# Antibody Fv variants against archaeal 50S ribosomal protein L10

The target was 50S ribosomal protein L10 from Archaea: MLFIIEHLEPKLSEWLSIEYSNAARIVGKNNLMLTNVKKTKESQKIKRIAQVERRRVKELFNQKELIVLDPRARKKLSPADTRGKRAIVIGGILGGEPPLGRTRKLLTALLPRALARNLGKHQFAIDGAVYMAKRVLEGKRLEEVPVQLGLEIKISEVYSTFLPYAFPLVKGKPLVSSELFDYLKRN

Starting Fv, with heavy chain (HC) and light chain (LC) each numbered sequentially: VH: QVQLVQSGAEVKKPGASVKVSCKASGYTFTDSTMHWVRQAPGQGLEWMGYISSDDGTTKYAQNFQDRVTMTRDTSISTAYMELSRLRSDDTAVYYCARTDNTTPSYFAMDYWGQGTTVTVSS VL: DIVMSQSPSSLSASVGDRVTITCKSSQSLLDLPRDEYKLAWYQQKPGKSPKLLIYWASDLESGVPDRFSGSGSGTDFTLTISSLQPEDFATYYCQQGLKGTTFGQGTKLEIK

Modelled complex:
Amino acid sequence: MLFIIEHLEPKLSEWLSIEYSNAARIVGKNNLMLTNVKKTKESQKIKRIAQVERRRVKELFNQKELIVLDPRARKKLSPADTRGKRAIVIGGILGGEPPLGRTRKLLTALLPRALARNLGKHQFAIDGAVYMAKRVLEGKRLEEVPVQLGLEIKISEVYSTFLPYAFPLVKGKPLVSSELFDYLKRN
Amino acid sequence: QVQLVQSGAEVKKPGASVKVSCKASGYTFTDSTMHWVRQAPGQGLEWMGYISSDDGTTKYAQNFQDRVTMTRDTSISTAYMELSRLRSDDTAVYYCARTDNTTPSYFAMDYWGQGTTVTVSS
Amino acid sequence: DIVMSQSPSSLSASVGDRVTITCKSSQSLLDLPRDEYKLAWYQQKPGKSPKLLIYWASDLESGVPDRFSGSGSGTDFTLTISSLQPEDFATYYCQQGLKGTTFGQGTKLEIK
Repeated sequence: MLFIIEHLEPKLSEWLSIEYSNAARIVGKNNLMLTNVKKTKESQKIKRIAQVERRRVKELFNQKELIVLDPRARKKLSPADTRGKRAIVIGGILGGEPPLGRTRKLLTALLPRALARNLGKHQFAIDGAVYMAKRVLEGKRLEEVPVQLGLEIKISEVYSTFLPYAFPLVKGKPLVSSELFDYLKRN
Repeated sequence: QVQLVQSGAEVKKPGASVKVSCKASGYTFTDSTMHWVRQAPGQGLEWMGYISSDDGTTKYAQNFQDRVTMTRDTSISTAYMELSRLRSDDTAVYYCARTDNTTPSYFAMDYWGQGTTVTVSS
Repeated sequence: DIVMSQSPSSLSASVGDRVTITCKSSQSLLDLPRDEYKLAWYQQKPGKSPKLLIYWASDLESGVPDRFSGSGSGTDFTLTISSLQPEDFATYYCQQGLKGTTFGQGTKLEIK
């Protein structure tokens, strides 16, 4: 099973690069492809961690072989959905306040023959969504994967920041890369 | 052209409720979030909350959490704000304002309704 | 909650003046995933709905004259009108969008 992140932000921010790198760590470099990477400098950075394609996923794959993750899909992803599928597609779209719902317009609507599924009612970051999808591919139902809602990270003795996403728990710890901790401490 | 048309002025007694409507046209209603902002006479803007026009997800400002209900009807591209247990200090102009989820300015309110005056007096 | 404070509360100026209005937030408005500041500026004339001027601290909304500009970072932000025109006499509000929404209390700009 190939994991595809379609790059849909106008630039590759440091935060987004950290999420892509963690996604590659979760599924393996050879099992992750970044599509729609138009800028040469971004492509050079991304190819160090994953397969990279300039073209969009709709130009590369038969849509009937795809699952697309979309928060507005009617059904949750289940292990049975993965039968006969070649790839799971995640939008490289940063979440927001208010919730933006950009996945439908920027991704899902362009793949009308793909199987659209959600990850339940919680909002995951891109790397968290990749992990959840990997667990379902491994035969877990979404409800069986433990998650933590929100994460407070201490920046200093007097400052902390709150990340409002759901975080999968891996060996009892929220799935957060060390690179993200370092980024938050510098900012 | 984007347009937000609100329901007409209301006069209410303390303890009553008011429901203000905001009808949208000129854009895809479900690609947006509708905010409600009020302005008491001579005062600044006070954010009350939002509703996602697509899935109906709401977030309310803490001061209104127990008295406000925001809804929408996608079939007629209309958002509603209901404020209950009205007090005299709820007298204000109530605005609907959209944020466009598909543009870079997605947190900023690019189009506003004309406002609805709600007067609460005994 | 993020508190937004504007200064001054009011000011008088003449047509042609350069005007600056400041906005201070109780915490950084940096949207960490985007590396951008989630701040907007609005103009409101008496009896009218607010009009968006600037978003992401410095990005000018379409149709807004280029005499308006925004700047700032962290917790400190500035709206500048480089050469005041008669139609610019209004009340100006800043708004944060990082955690819900909060407006500043407003700055009334009056003709001198």

All structures and binding outcomes were computed predictions, not measurements.

## 1. LC R34Y

LC Arg34, in CDR-L1, lay against target Leu94 and hydrogen-bonded to the backbone of Leu94 and Gly95, close to the like-charged target Arg102. Introducing R34Y was predicted to weaken binding. The tyrosine could not be placed reliably, but loss of the backbone bonds was a plausible cause.

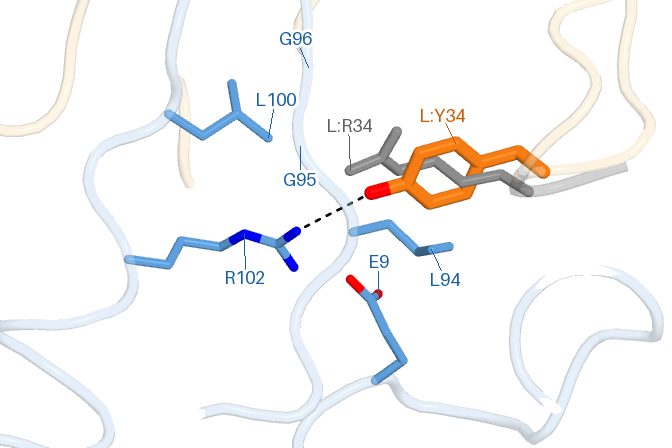
LC R34Y, with the old side chain in gray, the new one in orange and target residues, including Leu94, Gly95 and Arg102, in blue. In every panel, a dashed line is a polar contact in that particular model; only those that persist from model to model count as bonds in the text.

## 2. HC N101Y

HC Asn101, in CDR-H3, contacted target Leu100 and hydrogen-bonded to its backbone. Here N101Y lowered predicted binding. The model gave no dependable position for tyrosine, which may have been too large to preserve that bond.

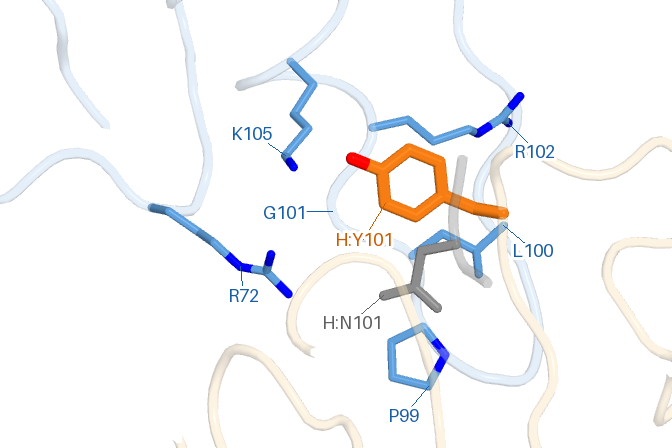
HC N101Y with target Pro99, Leu100 and Arg102.

## 3. LC R34M

R34M replaced the LC arginine that bonded to the target Leu94–Gly95 backbone with a long, uncharged methionine. The variant was predicted to associate less readily than the parent sequence. Its geometry was uncertain, but the result suggested that length and flexibility could not substitute for the guanidinium group.

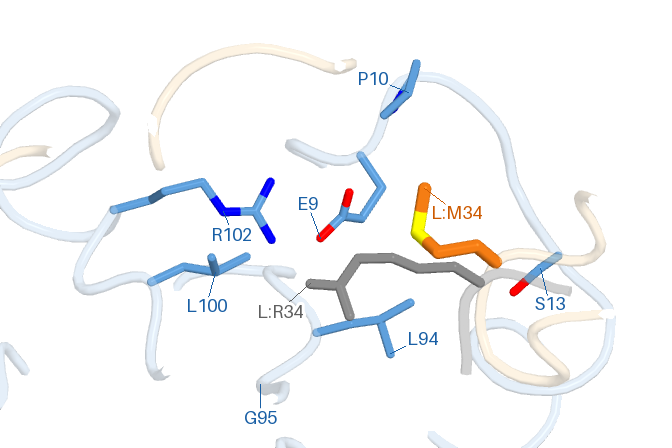
LC R34M with target Glu9, Leu94 and Gly95.

## 4. LC G100R

LC Gly100, in CDR-L3, only grazed target Glu97. With G100R, predicted binding held steady, and the parent sequence was retained. The arginine found no lasting partner, so a nearby acid was apparently not enough to secure a salt bridge.

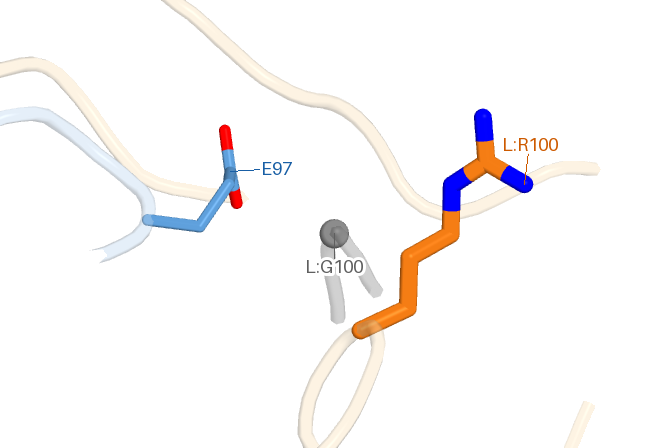
LC G100R with target Glu97.

## 5. HC T102L

HC Thr102, in CDR-H3, rested against target Lys105. After T102L, the binder showed a gain in predicted affinity, and the mutation entered the parent sequence. Leucine contacted the same lysine, and its larger, nonpolar side chain probably suited the aliphatic part of that residue better.

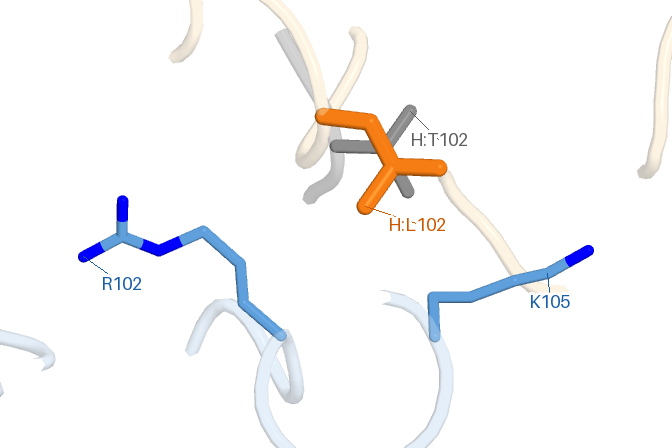
HC T102L with target Arg102 and Lys105.

## 6. HC L102Y

L102Y put an aromatic ring in place of the HC leucine lying against target Lys105. The variant's predicted affinity was maintained, and leucine was kept. Tyrosine reached target Arg102 and Leu106 as well as Lys105, while LC Leu32 gained contact with target Leu184. Leucine seemed already to supply the useful packing.

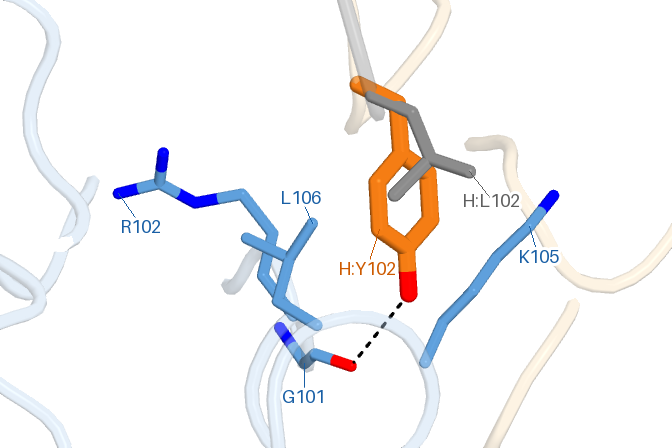
HC L102Y with target Arg102, Lys105 and Leu106.

## 7. HC Y50W

HC Tyr50, in CDR-H2, covered target Glu97, Pro98 and Pro99 and hydrogen-bonded to Glu97. Adding Y50W was predicted to make little difference to binding, and it was not adopted. Tryptophan covered the same residues without the hydrogen bond. Packing was also lost between HC Asp31 and target Lys105, and between HC Thr57 and target Pro99. The broader ring may have offset these losses.

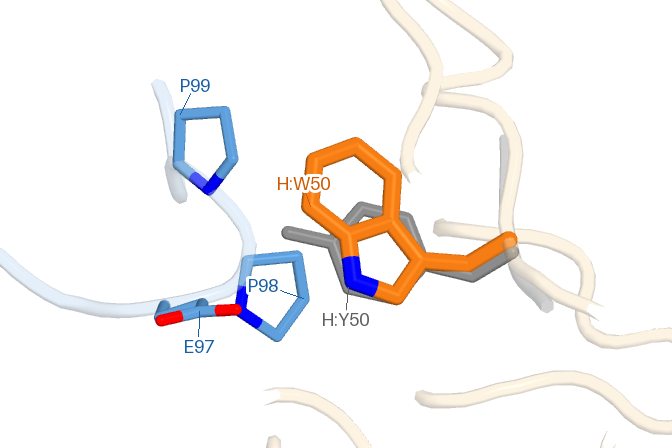
HC Y50W with target Glu97, Pro98 and Pro99.

## 8. HC Y106L and LC P33K

This variant combined HC Y106L with LC P33K. HC Tyr106, in CDR-H3, had contacted target Leu100. LC Pro33, in CDR-L1, had lain against target Trp15 and Leu94, with its backbone bonded to target Ser13. Here the pair raised predicted binding, and both were carried forward.

HC Leu106 made no persistent target contact. LC Lys33 kept the Ser13 and Trp15 interactions, gave up Leu94 and hydrogen-bonded to target Tyr165. Elsewhere, HC Asn101 reached target Arg102, and LC Asp35 engaged target Ser13 and the Glu14 backbone. The new CDR-L1 contacts may have helped, although this variant alone could not separate the two mutations.

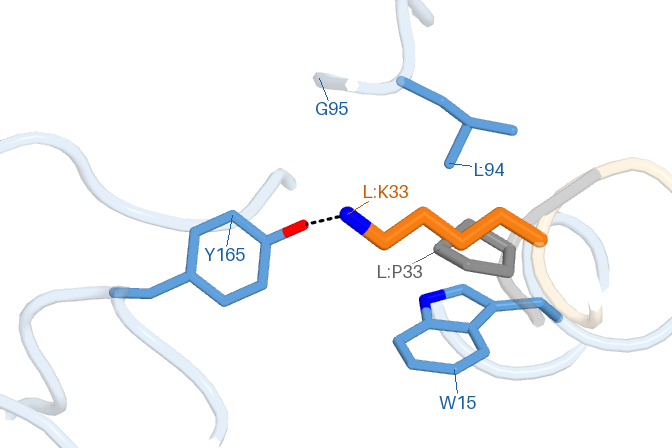
LC P33K with target Trp15, Leu94 and Tyr165.

## 9. LC D35G

LC Asp35, in CDR-L1, touched target Ser13 and hydrogen-bonded to target Tyr183 and the Glu14 backbone, while its own backbone bonded to target Lys11. The D35G variant was predicted to associate more readily and became the parent sequence.

Glycine retained only a marginal contact with Lys11, and HC Leu102 gained packing against target Arg102. The contacts did not readily explain the improvement. Glycine may have relieved loop strain or avoided the cost of partly burying a charge.

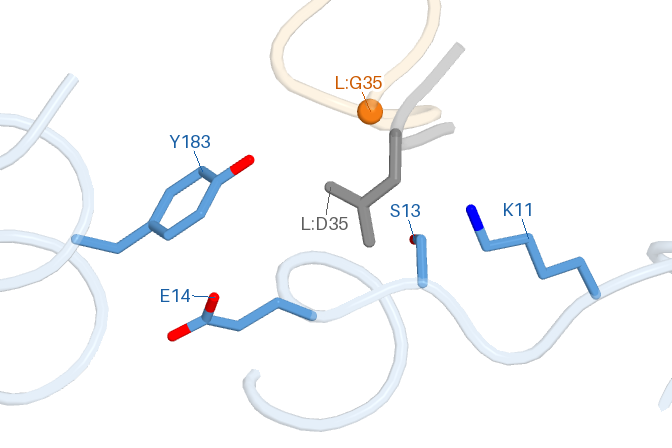
LC D35G with target Lys11, Ser13, Glu14 and Tyr183.

## 10. LC R34S

In this background, LC Arg34 formed a salt bridge with target Glu9 and lay against target Leu94, still near target Arg102. With R34S, predicted binding deteriorated versus the parent sequence. Serine merely brushed target Ser13, and HC Asn101 lost its bond to the target Leu100 backbone. A short, neutral side chain probably could not reach the partners of arginine.

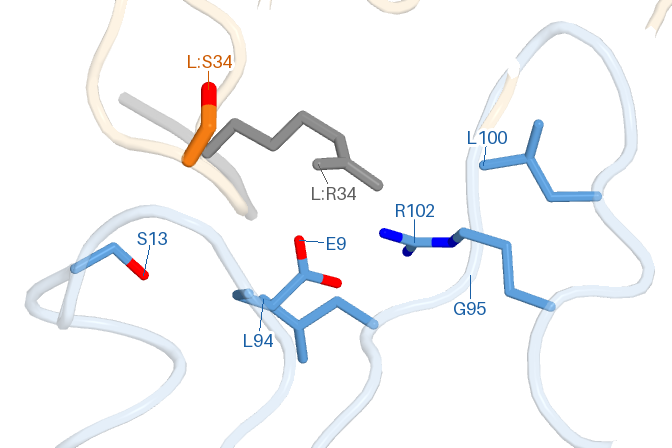
LC R34S with target Glu9, Ser13 and Leu94.

## 11. HC L106Y

HC Leu106 made only glancing contact with target Pro98 and Leu100, and L106Y restored the starting residue. After this mutation, the binder showed a gain in predicted affinity, and tyrosine was carried forward. The ring again packed against Leu100, probably spanning a gap that leucine left open. This implied that the gain in variant 8 had come from LC P33K, despite HC Y106L.

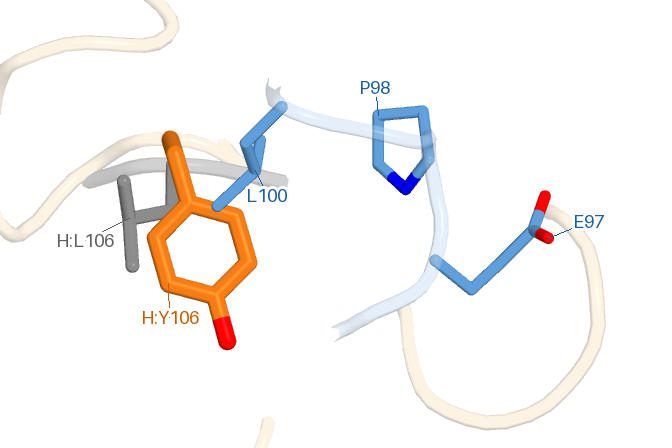
HC L106Y with target Glu97, Pro98 and Leu100.

## 12. HC T28E

HC Thr28, in CDR-H1, scarcely reached target Lys105. The T28E variant's predicted affinity was maintained, leaving the parent sequence unchanged. Glutamate remained just as peripheral and formed no salt bridge, which probably explained why its complementary charge added nothing.

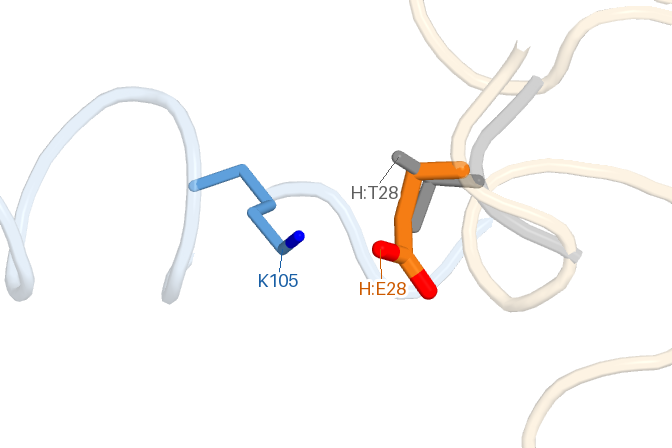
HC T28E with target Lys105.

## 13. HC T57V

HC Thr57, in CDR-H2, lightly touched target Pro99. Introducing T57V was predicted to leave binding much the same, and threonine stayed. Valine made no stable target contact, suggesting that this position contributed little with either side chain.

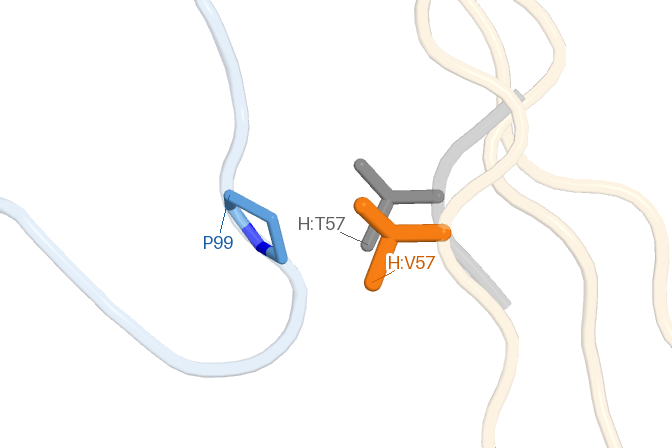
HC T57V with target Pro99.

## 14. HC N101H

N101H replaced the HC asparagine that contacted target Leu100 and bonded to its backbone. Here the mutation kept predicted binding steady and was not retained. Histidine preserved both interactions, although LC Lys38 lost its bond to the target Glu97 backbone. Together with the tyrosine result, this pointed to a preference for a compact hydrogen-bonding side chain.

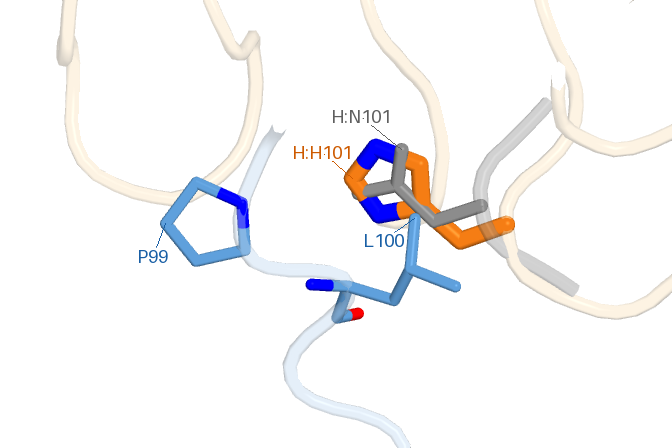
HC N101H with target Pro99 and Leu100.

## 15. HC D55Q

HC Asp55, in CDR-H2, formed a salt bridge with target Arg72. The D55Q variant was predicted to associate about as readily as the parent sequence, which was kept. Glutamine made only faint contact with Arg72. The bridge appeared dispensable, perhaps because neighboring HC Asp54 paired with the same arginine.

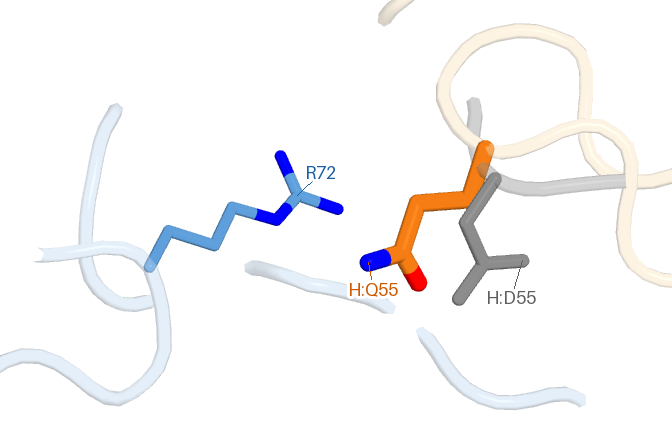
HC D55Q with target Arg72.

## 16. HC K59R

HC Lys59, in CDR-H2, formed a salt bridge with target Glu97. With K59R, predicted binding held steady, and lysine remained in the parent sequence. Arginine kept the bridge and added packing against Glu97, while HC Thr57 settled against target Pro99. The shared positive charge probably mattered more than the extra contact.

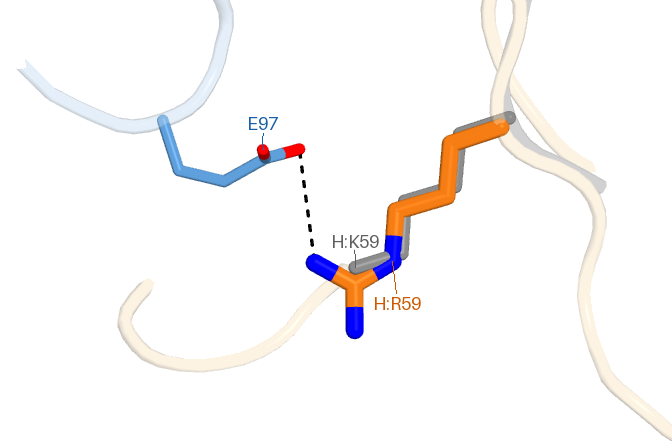
HC K59R with target Glu97.

## 17. HC D54E and LC R34E

This variant combined HC D54E with LC R34E. HC Asp54, in CDR-H2, had formed a salt bridge with target Arg72, while LC Arg34 had contacted target Leu94 and bonded to the Leu94–Gly95 backbone. After both mutations, the binder showed a large loss in predicted affinity, and neither was kept.

HC Glu54 preserved the bridge and packed against Arg72, and LC Lys33 gained a hydrogen bond to target Tyr165. LC Glu34 lost the contacts of arginine and sat near the like-charged target Glu9. R34E was the likelier cause, consistent with the other replacements there, although its effect was not isolated.

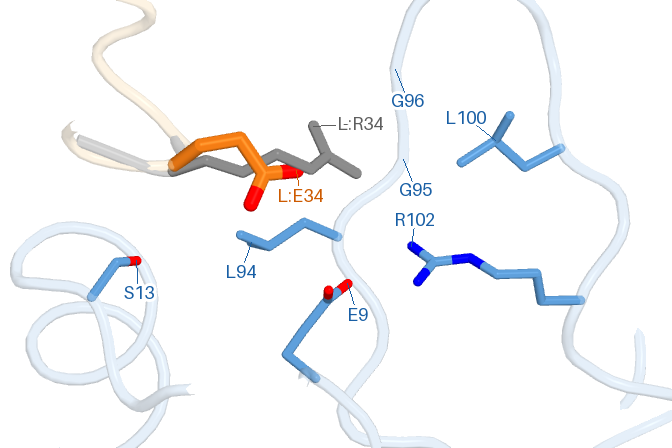
LC R34E with target Glu9, Leu94, Gly95 and Arg102.

## Final design and target preferences

The best design was variant 11, which carried HC T102L, LC P33K and LC D35G. It was predicted to bind far better than the starting Fv, with a confidently modeled interface.

Final sequence: VH: QVQLVQSGAEVKKPGASVKVSCKASGYTFTDSTMHWVRQAPGQGLEWMGYISSDDGTTKYAQNFQDRVTMTRDTSISTAYMELSRLRSDDTAVYYCARTDNLTPSYFAMDYWGQGTTVTVSS VL: DIVMSQSPSSLSASVGDRVTITCKSSQSLLDLKRGEYKLAWYQQKPGKSPKLLIYWASDLESGVPDRFSGSGSGTDFTLTISSLQPEDFATYYCQQGLKGTTFGQGTKLEIK

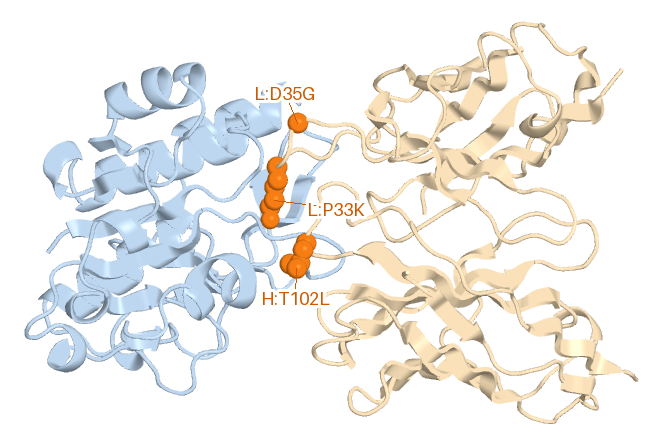
The final complex, with the target in pale blue, the binder in pale orange and side chains that differ from the start as orange spheres.

The predictions favored a binder that held the target loop from Leu94 to Leu100 with both chains. On the HC, this meant an aromatic ring at position 50 over target Glu97–Pro99, a positive charge at 59 for Glu97, and asparagine or histidine at 101 with tyrosine at 106 for target Leu100. Beyond that loop, leucine or tyrosine at HC 102 suited target Lys105, and an acid at HC 54 paired with target Arg72.

On the LC, the models favored lysine at 33, arginine at 34 and glycine at 35. LC Leu32, Glu36 and Lys38 also contacted the target but were not varied. The predictions argued against replacing LC Arg34, placing tyrosine at HC 101 or using leucine at HC 106, and they gave no advantage to the charges added at the edge of the interface.